The target is pseudoazurin from an unclassified Mesorhizobium.

Target sequence: MRSIRLMLSVAAATMIAAGAAHTAEIEVNTMNMGKQGMFQLEPSFVKVAPGDTVHFVAKDKGHDVETIPGMLPEGAQPFKGEMNKDISVTFTKPGVYGVKCNPHYGMGMVALVVVGDPSSNLEAAKSVKQPGKAKKVFDELFKQVVQ

Starting minibinder sequence: QEPMNFAELAIFRIRQLEAFADSFAELDPDDPLDRESRRNMEKALAAFLALHEEMVREEEERERRRRQ

Computed backbone of the complex, before any changes:
């Protein structure tokens, strides 16, 4: 009786873990009207492991996604998506990555992607000068970073 | 993905224009980074107005088909 229950529990846990691995990919949507207001990357705070993929999905037109200069780990590859197009990015270097929509950057349409341990570039990323509303949005996002 | 009706398109336009106005008000005209941001936002505003006009035309077409 106990052995059968244990085997079923192990099998169920394995299937849940495998399903979670396939569905654990993070989707970030470019939005005209989001929960935090107009012109949002949703979610705007993303935590992933090295090797994970983030799918930036063009839900609404008029947006792109691109790394913010100075807001990525040393040696990491910057990325720049096309306007109105989805882009999938596999993050390999641990640290923090600042992401913007180019036309709406000063409107606060930004995101922070934390890849594993943030410590390599966290202070450097915090020091990057931000336009308009982006400053205050990043101040709030950086409060969410756990070291 | 449901298309917006005329009432929803009108509210959408107003809310976007308010967001642009609020954001323009926060830019420092003497800061080079904010000046660059202003130029990009002006282009984005123009692009939004063009997109909104397209969305209105699409809803007009759907209304025409419903009346037939």
């Amino acid at each position: 009786m106990r052995s059968i229950r244990l085997m079923l529990s192990v099998a169920a846990a394995t299937m849940i873990a495998a399903g979670a691995a396939h569905t654990a990919e993070i989707e970030v949507n470019t939005m005209n009207m989001g929960k935090q207001g107009m012109f949002q990357l949703e979610p705007s705070f993303v935590k992933v492991a090295p090797g994970d993929t983030v799918h930036f999905v063009a839900k609404d037109k008029g947006h792109d996604v691109e790394t913010i200069p100075g807001m990525l780990p040393e040696g990491a590859q910057p990325f720049k998506g096309e306007m109105n197009k989805d882009i999938s990015v596999t993050f390999t270097k641990p640290g923090v990555y600042g992401v913007k929509c180019n036309p709406h950057y000063g409107m606060g349409m930004v995101a922070l992607v934390v890849v594993g341990d943030p410590s390599s570039n966290l202070e450097a990323a915090k020091s990057v000068k931000q336009p308009g509303k982006a400053k205050k949005v990043f101040d709030e996002l950086f409060k969410q970073v756990v070291q | 993905q449901e298309p917006m009706n005329f009432a929803e398109l009108a509210i959408f336009r107003i809310r976007q224009l308010e967001a642009f106005a609020d954001s323009f008000a926060e830019l420092d005209p003497d800061d080079p980074l904010d000046r660059e941001s202003r130029r990009n936002m002006e282009k984005a505003l123009a692009a939004f107005l063009a997109l909104h006009e397209e969305m209105v035309r699409e809803e007009e077409e759907r209304e025409r088909r419903r009346r037939q």

Every structure and every effect on binding here is a prediction, and nothing has been measured.

## Design 1: E26R and L27R

We begin with two swaps in the binder, E26R and L27R, and predicted binding is far weaker. E26, on the first helix, lies against the target's K133, while L27, in the following loop, grazes the target's G132. With the arginines, the binder cannot be placed with confidence. Positive charges beside a lysine may be repelled, though we cannot separate the two swaps. The starting sequence remains the current lead.

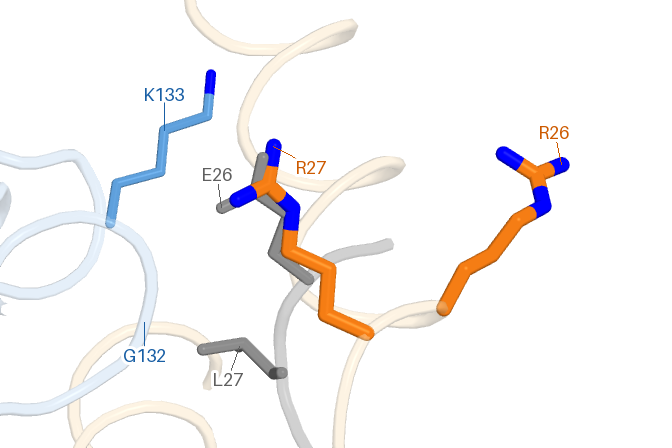
E26R and L27R are overlaid on the earlier pose near target G132 and K133, with old side chains in gray, new ones in orange and target residues in blue. Throughout, dashed lines are the polar contacts of just the one model drawn; a bond that most other predictions lack is treated as absent in the text.

## Design 2: S37A

S37A, on the binder's second helix, is predicted to strengthen binding. The serine makes a hydrogen bond to the backbone of target G106; alanine gives that up and rests against target P131. Remember that a hydroxyl must shed water to enter an interface, so a methyl group beside a proline ring may be the better bargain. This becomes the current lead.

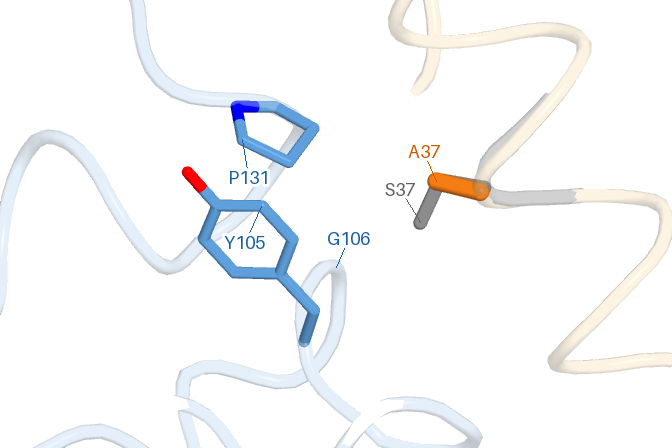
S37A is shown with target Y105, G106 and P131.

## Design 3: L27N and M41W

Now take L27N with M41W: predicted affinity falls sharply. Binder M41 reaches from the second helix to target G106 and M107, whereas L27 has only its glancing contact with target G132. No reliable pose emerges after the swaps. A rigid tryptophan may not fit where a flexible methionine does, but the loop swap could also contribute. We keep neither.

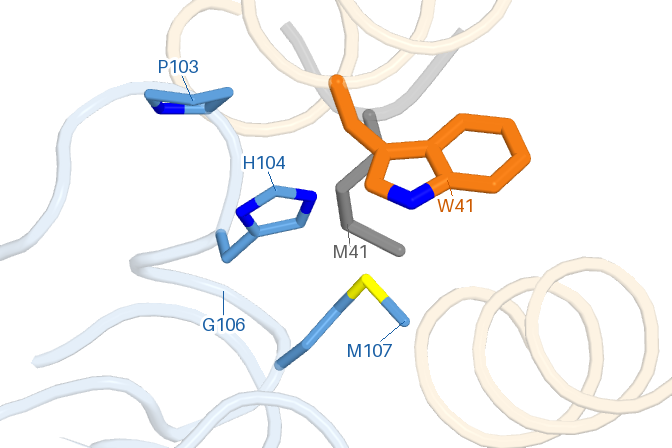
M41W appears among target P103, H104, G106 and M107.

## Design 4: A19M and D34M

Together, A19M and D34M are predicted to destabilize the complex severely. A19, on the first helix, sits against target M38 and F39, and D34, on the second, hydrogen-bonds to the backbone of target G132. The new binding arrangement is uncertain. Methionine could crowd the first site and cannot replace the carboxylate at the second. The current lead stands.

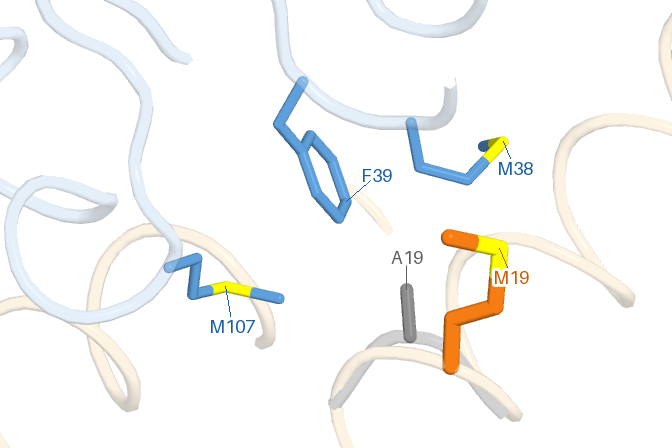
A19M is superimposed on the earlier pose beside target M38, F39 and M107.

## Design 5: E26D, L27I and D34H

With E26D, L27I and D34H, predicted binding is much weaker, and we set the design aside. These binder positions, in and around the loop between the helices, normally meet target G132 and K133. The first two swaps look conservative, so the loss of aspartate's hydrogen bond at position 34 is a reasonable suspect. Without a trustworthy pose, that stays an inference.

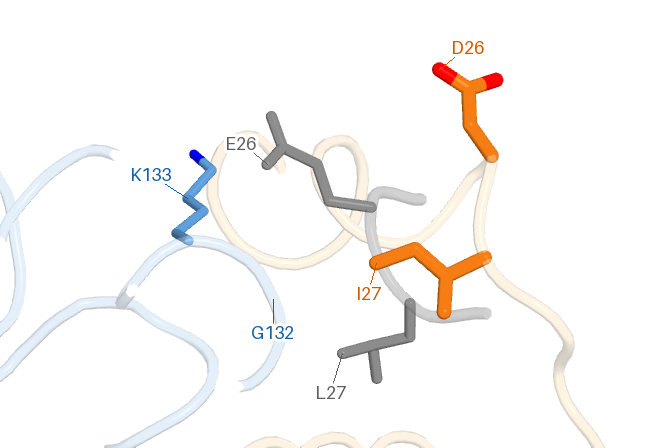
E26D and L27I are drawn on the earlier pose with target G132 and K133.

## Design 6: Q16M and D34P

Next come Q16M and D34P, which are predicted to weaken binding greatly. In the current lead, Q16 on the first helix leans on target M38 and F39. Methionine seems compatible with those neighbours, but proline offers no side-chain hydrogen bond to target G132 and constrains the binder's backbone. There is no dependable pose to check this against, and both swaps are dropped.

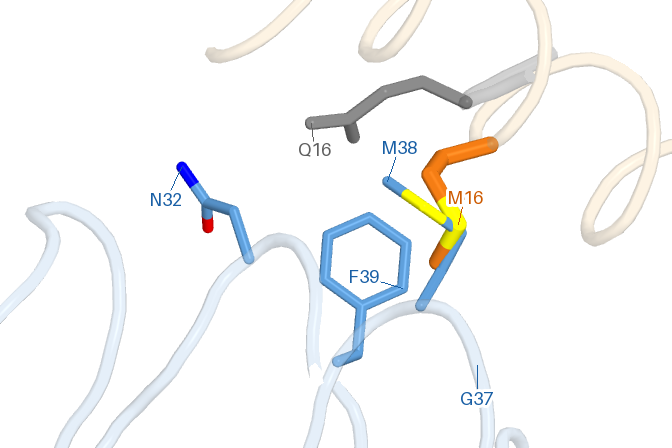
Q16M is placed on the earlier pose near target N32, G37, M38 and F39.

## Design 7: E26G, D31R and D34Y

Combine E26G, D31R and D34Y, and predicted affinity falls steeply. The binder's loop residue D31 forms a salt bridge with target K129, and arginine reverses its charge. The other swaps remove the side chains that meet target K133 and G132. Disturbing this whole stretch plausibly explains why the binder finds no convincing placement. We stay with the current lead.

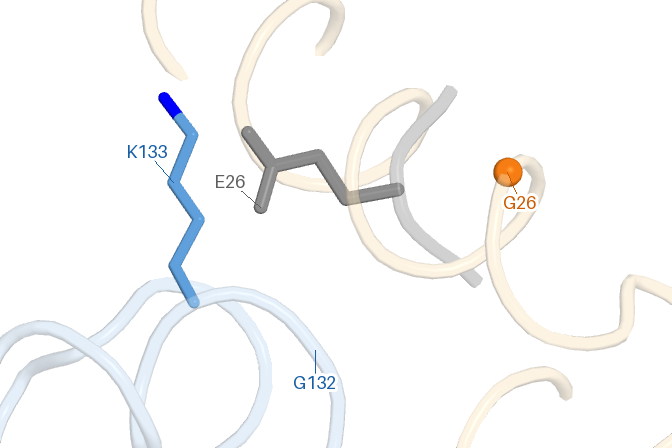
E26G is overlaid on the earlier pose next to target G132 and K133.

## Design 8: F12D, Q16L and A37N

F12D, Q16L and A37N leave predicted binding about the same. On the first helix, position 12 loses its contact with target N32, while L16 still meets target M38 and F39. Binder N37 touches target Y105, G106 and P131 and hydrogen-bonds to the G106 backbone, and binder E26 picks up target G132. Gains and losses may cancel here. The swaps are not carried forward.

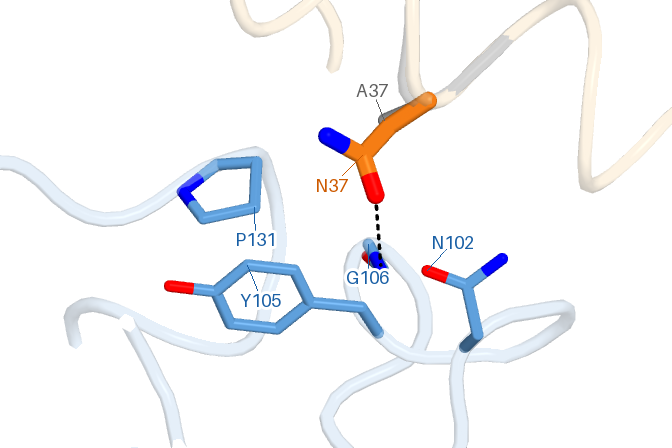
A37N is shown with target N102, Y105, G106 and P131.

## Design 9: A19V

On its own, A19V is predicted to weaken binding. Valine touches the same target residues as alanine, M38 and F39, so the contacts alone do not explain the loss. Its branched side chain may be too bulky for the spot, and it is less comfortable in a helix. Limited room would also fit the earlier design containing A19M. Alanine stays.

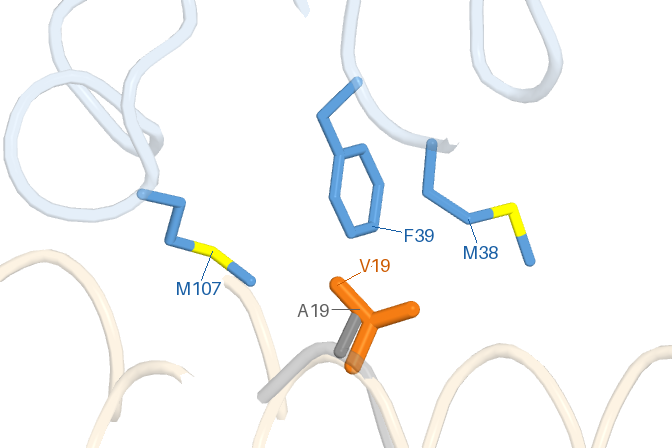
A19V appears beside target M38, F39 and M107.

## Design 10: D34G

When the only swap is D34G, predicted affinity falls. The hydrogen bond to the backbone of target G132 disappears, and glycine makes no lasting contact in its place. This isolates position 34 and suggests that the bond matters, although glycine may also loosen the helix. It fits the larger losses we saw when D34 changed alongside other residues. We keep the aspartate.

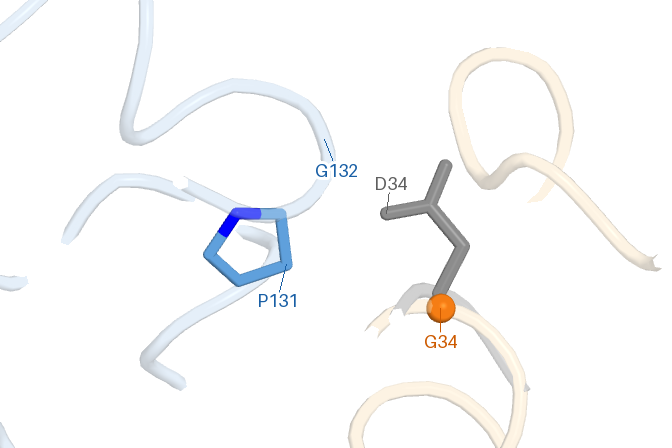
D34G is shown near target P131 and G132.

## Design 11: A10P, Q16G and L51N

A10P, Q16G and L51N together are predicted to stabilize the complex. Binder positions 10 and 51, on the first and second helices, have no consistent target contact before or after. G16 only brushes target M38 and F39, where glutamine rested against them. Elsewhere, binder F48 gains contact with target F39, and binder E26 with target G132.

Proline and glycine usually cost a helix stability, but here they may let the binder settle differently. No single swap can take the credit, and all three enter the current lead.

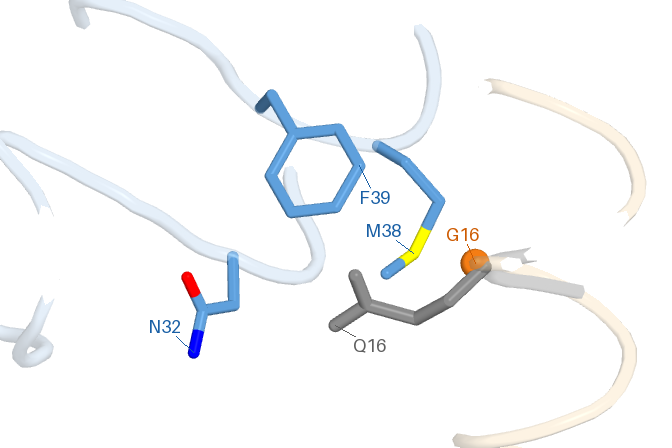
Q16G is shown with target N32, M38 and F39.

## Design 12: R15Y and D34L

For R15Y with D34L, predicted binding is far weaker. R15, on the first helix, lies along target M38, and tyrosine puts a stiff ring in place of its flexible chain. Leucine resembles aspartate in shape, but its side chain cannot hydrogen-bond to target G132. The pose is unresolved, so either swap could contribute, and neither is kept.

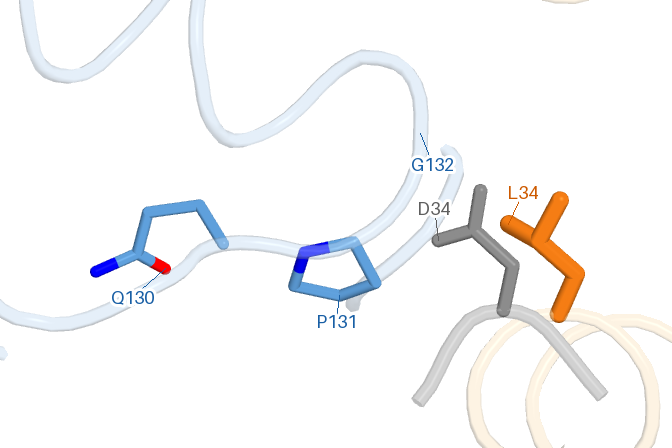
D34L is superimposed on the earlier pose by target Q130, P131 and G132.

## Design 13: R65A

R65A makes essentially no difference to predicted affinity. This position lies near the far end of the binder's second helix, where neither arginine nor alanine engages the target. The interface appears indifferent to this swap, and the current lead keeps its arginine.

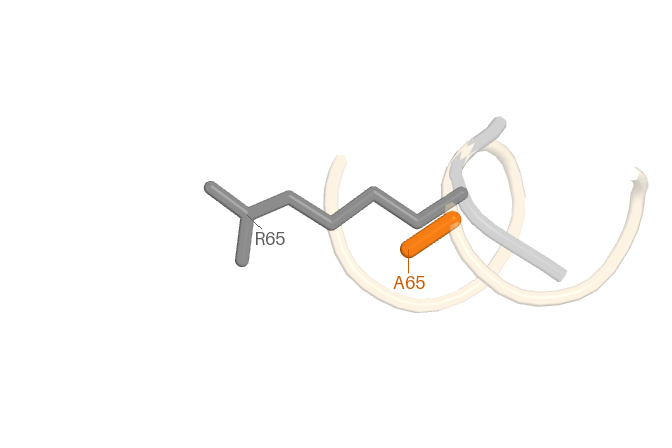
R65A is shown with no target residue near enough to draw.

## Design 14: I14K and N51L

With I14K and N51L, predicted affinity rises. Position 51 returns to leucine, which now meets target K61, perhaps along the hydrocarbon part of that lysine. Position 14, on the first helix, has no stable target contact either way.

Notice the changes elsewhere, too. Binder Q1 gains a hydrogen bond to target N32 and a backbone-to-backbone one with target K59, while binder F48 adds target M38. The broader interface may explain the gain, which belongs to the pair of swaps. This is now the current lead.

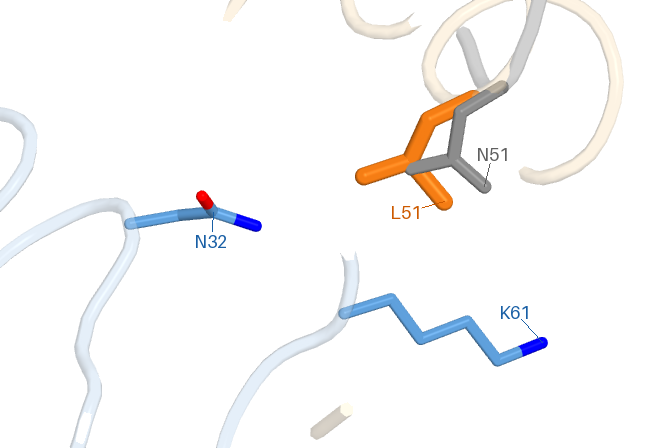
N51L appears with target N32 and K61.

## Design 15: Q1W, F20I and A37S

Q1W, F20I and A37S are predicted to destabilize the complex greatly. W1 loses the glutamine's hold on target N32, K59 and D60. I20, on the first helix, keeps target M107 but trades F39 for M38. S37 regains the hydrogen bond to target G106, though serine fared worse than alanine when compared alone.

Binder F12, R15 and A19 also lose their respective contacts with target N32, M38 and F39, suggesting that the first helix is less well seated. The current lead is unchanged.

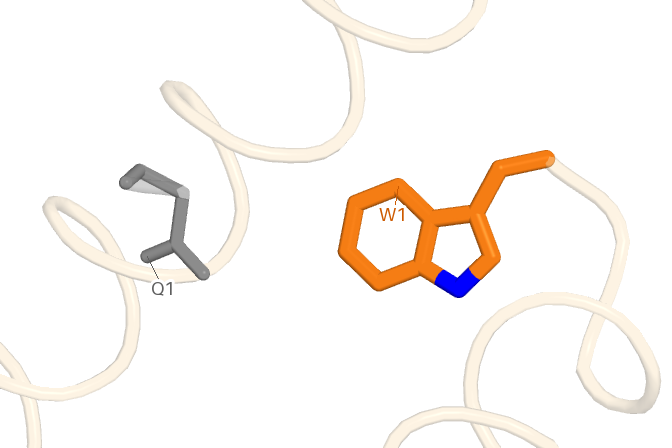
Q1W is shown with the old binder overlaid on the new pose and no target residue close enough to draw.

## Design 16: F20V and F48L

The pair F20V and F48L is predicted to weaken binding by a wide margin. V20 holds on to target M107 but loses F39, and L48, on the second helix, no longer reaches target M38 or F39. The binder shifts: its P10 meets target N32 and M33, while its Q1 lets go of N32, K59 and D60. The smaller side chains probably cannot cover this hydrophobic patch as the rings do, so we keep both phenylalanines.

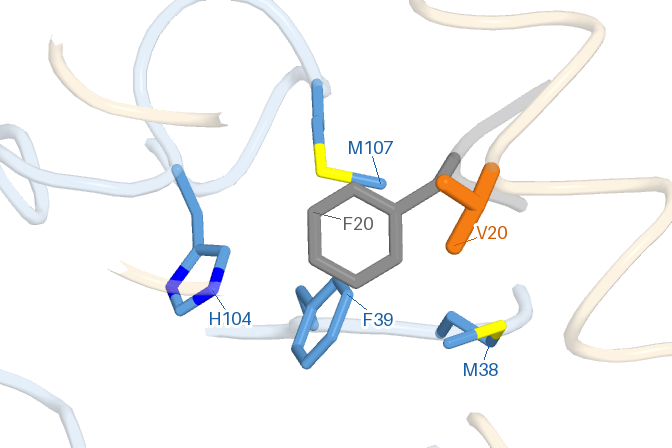
F20V is shown among target M38, F39, H104 and M107.

## What the predictions favor

The best overall is design 14, which carries A10P, I14K, Q16G and S37A and has far stronger predicted binding than the start.

Its sequence: QEPMNFAELPIFRKRGLEAFADSFAELDPDDPLDREARRNMEKALAAFLALHEEMVREEEERERRRRQ

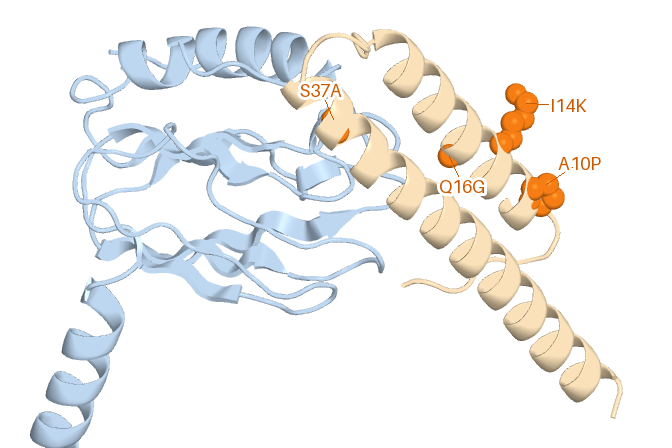
The whole final complex shows the target in pale blue and the binder in pale orange, with side chains that differ from the start as orange spheres.

So what does this target want? At its hydrophobic patch of M38, F39 and M107, the predictions favor a binder with phenylalanines at 20 and 48, a small alanine at 19 and a flexible methionine at 41, supported by F12 and R15. Of these, only position 19 was varied alone.

Along the target's stretch from K129 to K133, they favor acidic binder residues: D31 for the salt bridge, E26 beside K133 and, most clearly, D34 for the hydrogen bond to G132. Nearby, alanine is preferred to serine at binder position 37. Binder Q1 and L51 extend the interface to target N32 and the loop from K59 to K61.

The predictions argue against replacing D34 or enlarging A19 and, on the evidence of combined swaps, against shrinking F20 and F48, putting tryptophan at 1 or 41, or facing target K129 and K133 with arginines.